# Mutations in a minibinder against a DUF3024 domain-containing protein

The target is a DUF3024 domain-containing protein from Ferrovum myxofaciens.

Target sequence: MERYPHPNEVDFKRIQKKLSERCRYRYVSPEVHSIPGGYEVRSPCCSRNIDKTGGTIDIARIEFNRESGTWQLYRKDHSHGTWCLESEFETLPLLLTVLNQDKHRKFWP

Starting binder sequence: SMEILRAAQDRIRFLFNYHAARAGTVPEVKEVAEILLEINKKKYPQFYPHHKKLLDELFAQYLKEVAAQ

Predicted starting complex, target first:
């Protein structure tokens, strides 16, 4: 019996649905991928200035930390090719609200 | 097959109870039920009436537990 199975199909769908609401009319729908321990968000290429290959770009990584009981939101540092912990949230809905709003343009190009 | 149905129902119970225990609000649990029904309708359309009944029962039990708090 797993105490906190991530990835799981419910949280995967919750993430997919919430992100679709943000990008419905301005962007191609973002891709959500399951990874060990969580989920990775990628955007289909919408700017050649960021990705010359025309593929997908990394936007966010979402993980749950069992020790702290919080959801962790990572930002992709494209300059160094690394994932940086941006913020932590008590619930997934709070994390997704912040990611969708992206008030400081840290995630979406 | 009856084995496939029982396995799918066991997974529905596990995921519903897991998410319900960690949800912050009743509407959040309702969303979990709707997502589980949607996922299983696509994967096992032949079992839809069984999954609908199960999820309705799980949500009703959840509401009883919340009211008892």
């Amino acid at each position: 019996m797993e105490r906190y199975p991530h990835p799981n199909e419910v949280d995967f769908k919750r993430i997919q649905k919430k992100l679709s609401e943000r990008c419905r009319y301005r962007y191609v729908s973002p891709e959500v991928h399951s990874i060990p321990g969580g989920y990775e968000v990628r955007s289909p290429c919408c700017s050649r200035n960021i990705d010359k290959t025309g593929g997908t770009i990394d936007i966010a990584r979402i993980e749950f930390n069992r020790e702290s009981g919080t959801w962790q939101l990572y930002r992709k540092d494209h300059s160094h090719g690394t994932w940086c912990l941006e913020s932590e949230f008590e619930t997934l809905p709070l994390l997704l609200t912040v990611l969708n709003q992206d008030k400081h343009r840290k995630f979406w190009p | 097959s009856m084995e496939i149905l029982r396995a799918a129902q066991d997974r529905i119970r596990f995921l519903f109870n897991y998410h319900a225990a960690r949800a912050g609000t009743v509407p959040e649990v309702k969303e979990v039920a709707e997502i589980l029904l949607e996922i299983n309708k696509k994967k096992y359309p032949q079992f839809y009436p069984h999954h609908k009944k199960l999820l309705d029962e799980l949500f009703a039990q959840y509401l009883k537990e919340v009211a008892a708090q």

All complexes described here are computer models, so both the structures and the binding outcomes are predicted rather than measured.

## Step 1: Ala7Lys/Asp10Glu

The predicted effect of Ala7Lys/Asp10Glu, in the binder's first helix, is positive, and this variant becomes the working design. Neither position holds a stable contact with the target before or after, and binder Ile35 stops packing against target Arg14, so the contacts do not explain the gain. Glutamate generally suits a helix better than aspartate and could pair with a lysine one turn away, but neither mutation can be credited alone.

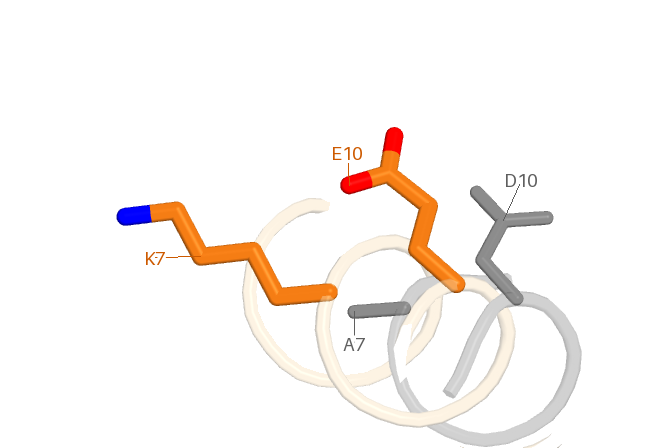
Ala7Lys/Asp10Glu, with old side chains in gray and new ones in orange; target residues, blue in close-ups, are too distant to appear here. Here and below, any dashes link polar atoms that lie close in one sampled model; the discussion ignores those that don't recur across predictions.

## Step 2: Leu36Phe/Ile39Glu

Leu36Phe/Ile39Glu, in the second helix, leaves the prediction essentially unchanged and is not kept. Phe36 retains leucine's contact with target Val10 and also reaches Glu9, while Glu39 stays against target Glu9 and Lys13 and adds a salt bridge to the latter. Binder Leu15, however, leaves target Glu9 and Val10 for Pro5. The gains and losses may offset one another.

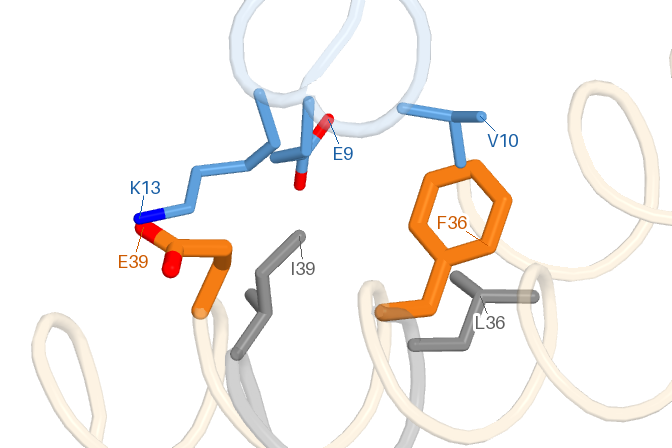
Leu36Phe/Ile39Glu beside target Glu9, Val10 and Lys13.

## Step 3: Ile39Met

Ile39Met is strongly disfavored by the calculation. Methionine covers target Glu9 and Lys13 as isoleucine does and extends to Val10, but binder Leu15 loses target Glu9 and Val10, and binder Tyr18 loses its hydrogen bond to target His6. Because the same Leu15 losses are tolerated in step 2, the missing hydrogen bond may be the more important change.

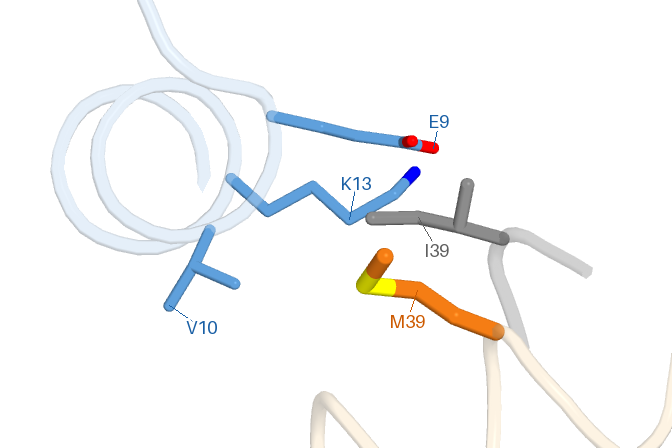
Ile39Met with target Glu9, Val10 and Lys13.

## Step 4: Ile35Arg

With Ile35Arg, the modelled interface deteriorates sharply. In the working design, this second-helix isoleucine rests against target Val10 and Lys13, whereas the arginine variant cannot be placed reliably on the target. A long, positive side chain probably fits poorly at a site of nonpolar packing bordered by target Lys13, Arg14 and Lys17.

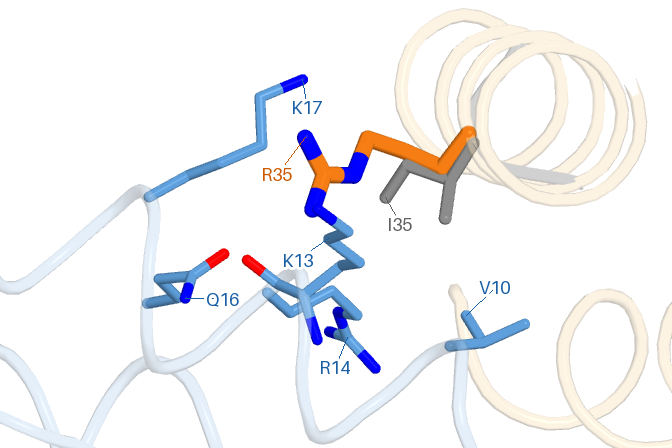
Ile35Arg, laid onto the working design's pose, near target Val10, Lys13, Arg14 and Lys17.

## Step 5: Tyr18Glu

Tyr18Glu, in the first helix, has a negative predicted effect. The tyrosine lies against target Pro5 and hydrogen-bonds to His6; glutamate does neither and contacts target Tyr4 instead. Binder Phe14 also loses Pro5, and binder Leu15 and His19 lose their contacts with target Asn8. Aromatic rings pack well on proline, and this one may help hold the surrounding helix against the target's N-terminal loop.

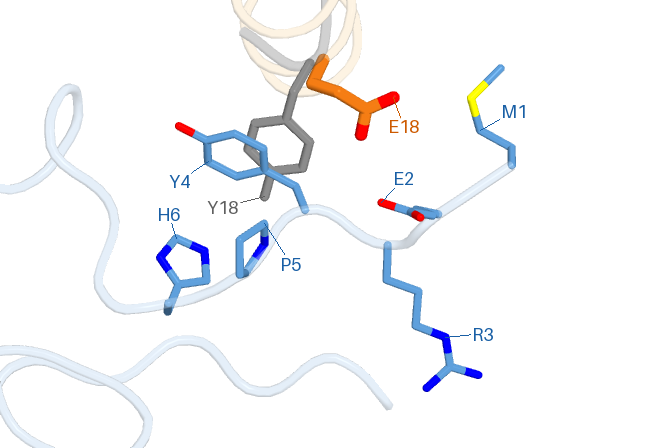
Tyr18Glu beside the target's N-terminal residues, including Tyr4, Pro5 and His6.

## Step 6: Tyr18Asn/Arg22Lys

The calculation disfavors Tyr18Asn/Arg22Lys. Like glutamate, Asn18 exchanges target Pro5 and His6 for Tyr4, and binder Phe14 and Leu15 again lose target Pro5 and Asn8, respectively. Lys22 reaches target Tyr4 and Phe64, where arginine has no persistent partner. The resemblance to step 5 suggests a cost of removing the tyrosine, although the paired mutations cannot be separated here.

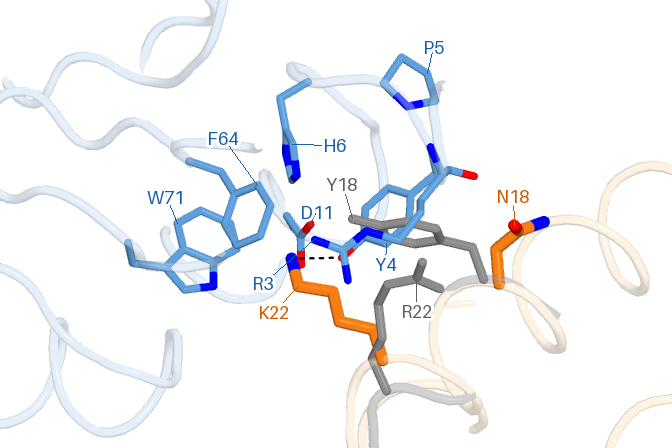
Tyr18Asn/Arg22Lys with target residues including Tyr4, Pro5, His6 and Phe64.

## Step 7: Glu38His

Glu38His is neutral in the calculation, and the working design keeps its glutamate. This second-helix residue only grazes target Lys17 at this stage, and histidine makes no lasting contact. Although a negative charge complements the lysine, so marginal an interaction apparently contributes little.

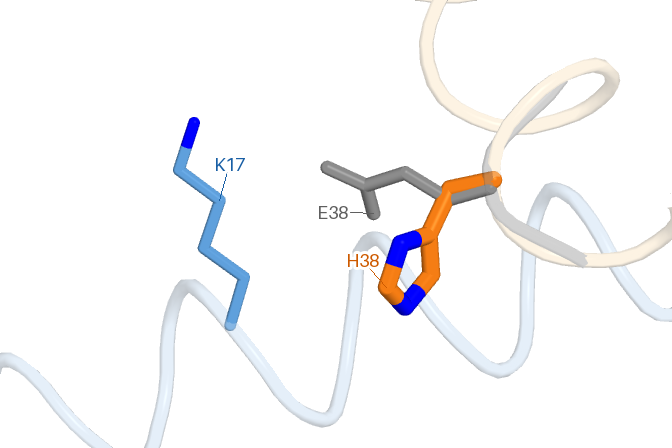
Glu38His next to target Lys17.

## Step 8: Arg22Gln

The modelled interface deteriorates with Arg22Gln. Neither side chain at this first-helix position engages the target consistently, so direct contacts give no explanation. Elsewhere, binder Phe14 loses target Pro5 and binder Leu15 loses target Asn8 and Glu9, while binder Tyr18 and Glu28 gain packing. The cost may arise indirectly, from a shift in how the first helix sits.

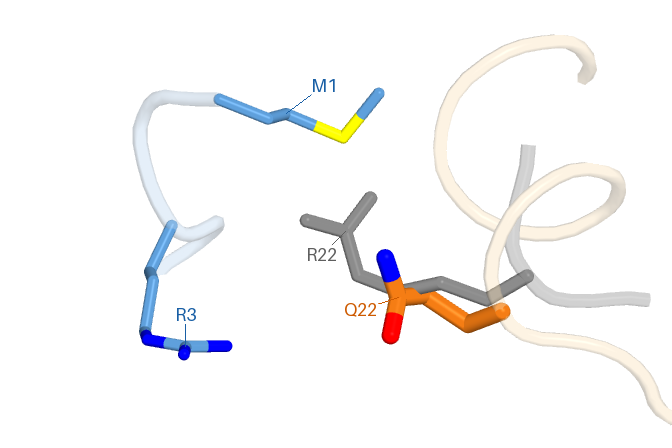
Arg22Gln with target Met1 and Arg3.

## Step 9: Arg11Tyr

Arg11Tyr, in the first helix, has no appreciable predicted effect and is not carried forward. Arginine forms a salt bridge with target Glu9, which tyrosine replaces with a hydrogen bond and packing. Binder Lys43 takes up a salt bridge to the same glutamate. This may compensate for the missing arginine and for packing lost by binder Phe14 and Leu15.

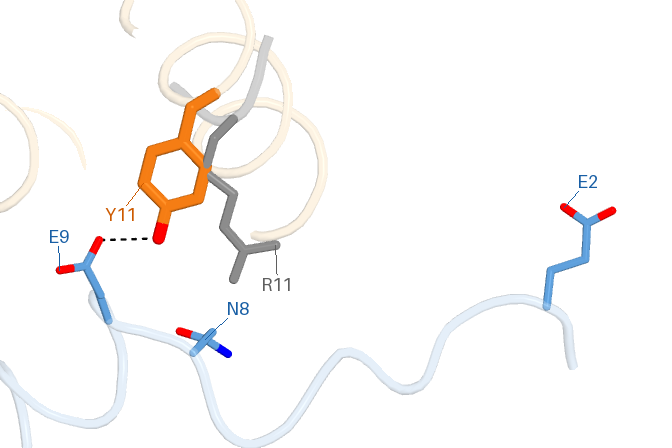
Arg11Tyr beside target Glu2, Asn8 and Glu9.

## Step 10: His19Gln

With His19Gln, the modelled interface improves, and the mutation joins the working design. Both side chains reach from the first helix to target Val10, but histidine hydrogen-bonds to target Asn8, whereas glutamine bonds to Asp11 and Arg14. Its flexible amide carries both a donor and an acceptor, which plausibly suits these oppositely charged partners. Binder Tyr18 also gains packing with target His6, and binder Glu28 with target Arg14 and Pro93.

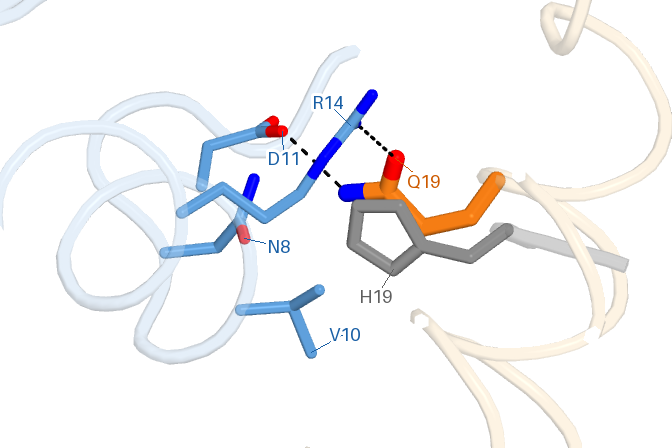
His19Gln among target Asn8, Val10, Asp11 and Arg14.

## Step 11: Glu28Asn

The predicted effect of Glu28Asn is negative. Near the start of the second helix, Glu28 lies against target Arg14 and Pro93 and forms a salt bridge with the arginine. The shorter, neutral asparagine merely brushes Pro93, and binder Val32 loses target Val10. Both charge and reach are likely to matter here.

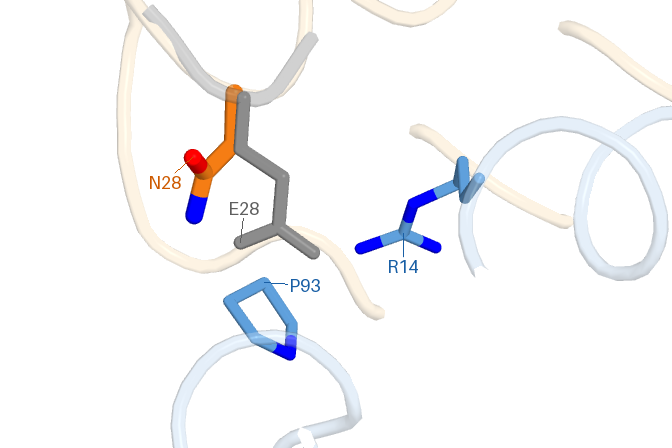
Glu28Asn with target Arg14 and Pro93.

## Step 12: Tyr18Trp

Tyr18Trp has a strongly negative predicted effect. Tryptophan preserves the packing against target Pro5 and His6, but the hydrogen bond to His6 disappears, as it does with glutamate and asparagine. An aromatic ring alone therefore seems insufficient. The bulk of the indole may add to the penalty, whose size the contacts do not fully explain.

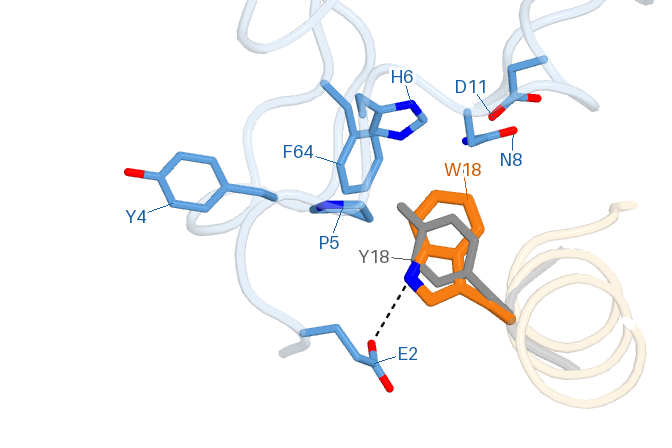
Tyr18Trp with target residues including Tyr4, Pro5, His6 and Asn8.

## Step 13: Gly24Ala

The modelled interface is about as good with Gly24Ala as without it, so glycine stays. Either residue in this binder loop makes only a glancing contact with target Thr91. The added methyl group appears to find nothing substantial to pack against.

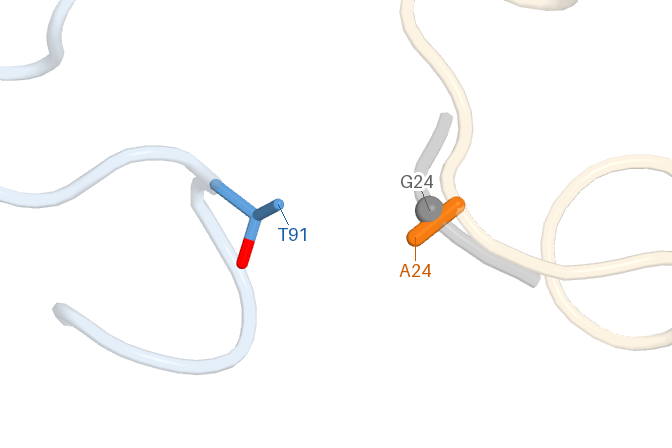
Gly24Ala near target Thr91.

## Step 14: Leu36Ser

Leu36Ser is favored by the calculation and enters the working design. Leucine packs against target Val10, which the small serine hardly reaches. New packing appears between binder Gln19, Val32 and Ile39 and target Asp11, Arg14 and Val10, respectively. Meanwhile, binder Leu15 loses Val10, and Arg14 loses its hydrogen bond with Gln19 and its packing with binder Glu28. A smaller residue may let the helices settle differently, but these mixed changes establish no clear cause, and the larger phenylalanine is tolerated alongside Ile39Glu in step 2.

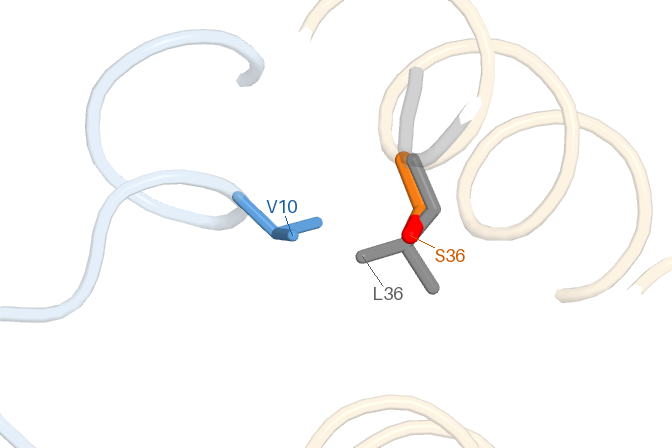
Leu36Ser beside target Val10.

## Step 15: Glu28Ile

Glu28Ile makes the modelled interface deteriorate severely. Isoleucine maintains contact with target Pro93 but cannot form the salt bridge to Arg14. Since both a polar and a nonpolar uncharged replacement are disfavored, the charge pair is probably the main contribution of this position.

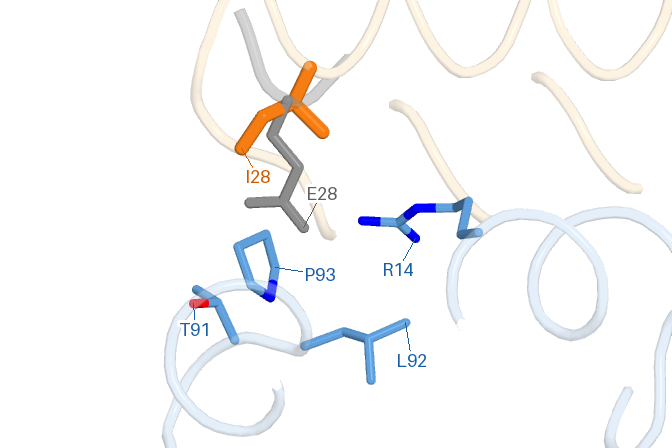
Glu28Ile with target Arg14, Thr91, Leu92 and Pro93.

## Step 16: Ile35Gln

The calculation heavily disfavors Ile35Gln. In the working design, Ile35 now nestles among target Val10, Lys13, Arg14 and Lys17; with glutamine, no dependable binding arrangement emerges. Glutamine is uncharged, so repulsion cannot account for both this result and that of arginine. More likely, the site needs a hydrophobic group against the valine and the aliphatic stems of the basic residues.

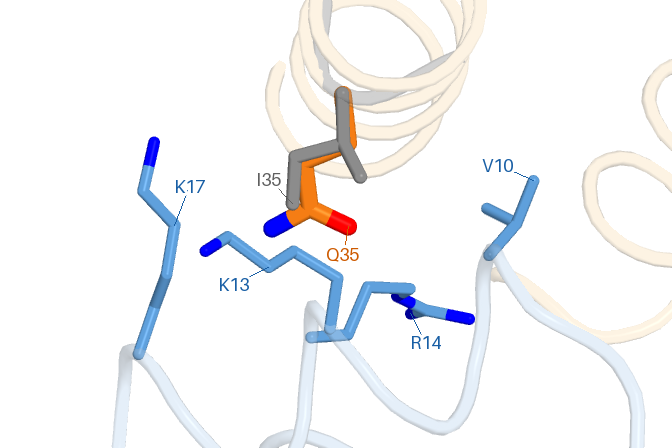
Ile35Gln, superimposed on the working design's pose, with target Val10, Lys13, Arg14 and Lys17.

## Step 17: Phe14Leu

For Phe14Leu, the predicted effect is negative. The first-helix phenylalanine lies against target Met1 and Pro5, and leucine keeps neither contact, presumably because it lacks the ring's reach and flat surface. Binder Gln19 also loses packing with target Asp11. A new salt bridge from binder Glu31 to target Arg14 does not make up the difference.

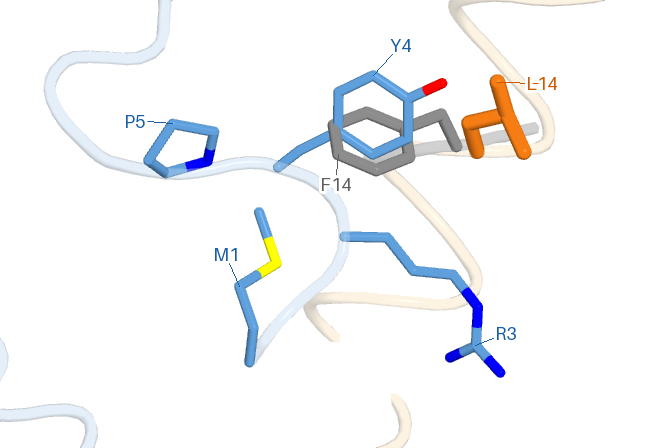
Phe14Leu beside target Met1, Arg3, Tyr4 and Pro5.

## Final design: Ala7Lys/Asp10Glu/His19Gln/Leu36Ser

The best design overall combines the mutations of steps 1, 10 and 14. The calculation strongly favors it over the starting binder and models its interface with confidence.

Final binder sequence: SMEILRKAQERIRFLFNYQAARAGTVPEVKEVAEISLEINKKKYPQFYPHHKKLLDELFAQYLKEVAAQ

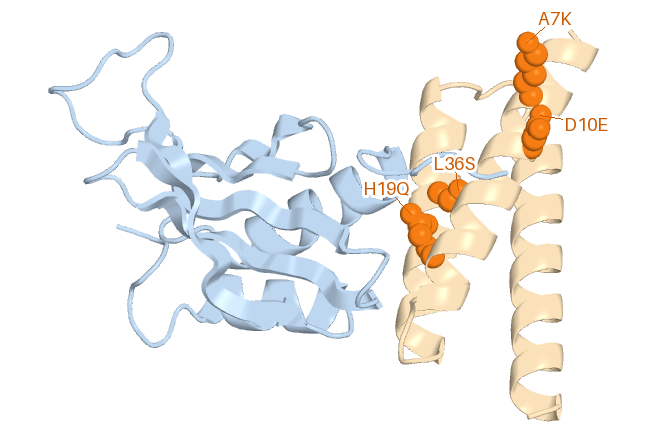
The final complex, with the target in pale blue, the binder in pale orange and side chains that differ from the start as orange spheres.

Along the binder's first helix, the predictions favor aromatic residues facing the target's N-terminal loop: Phe14 against target Met1 and Pro5, and Tyr18 against Pro5 with a hydrogen bond to His6. At binder position 19 they prefer glutamine, whose amide bonds to target Asn8 and Asp11 in the final model. Binder Arg22, which ends up against target Phe64, is preferred to glutamine.

Along the second helix, they favor acidic Glu28 paired with target Arg14, hydrophobic Ile35 between target Val10 and its basic neighbors, and Ile39 against target Glu9 and Val10. Small serine is preferred to leucine at binder position 36, while positions 11, 24 and 38 each tolerate the one alternative tried.

The changes predicted to be most worth avoiding are a polar or charged residue at binder position 35, loss of the negative charge at 28, replacement of Tyr18 even by tryptophan, and methionine at 39, followed by loss of the aromatic ring at 14.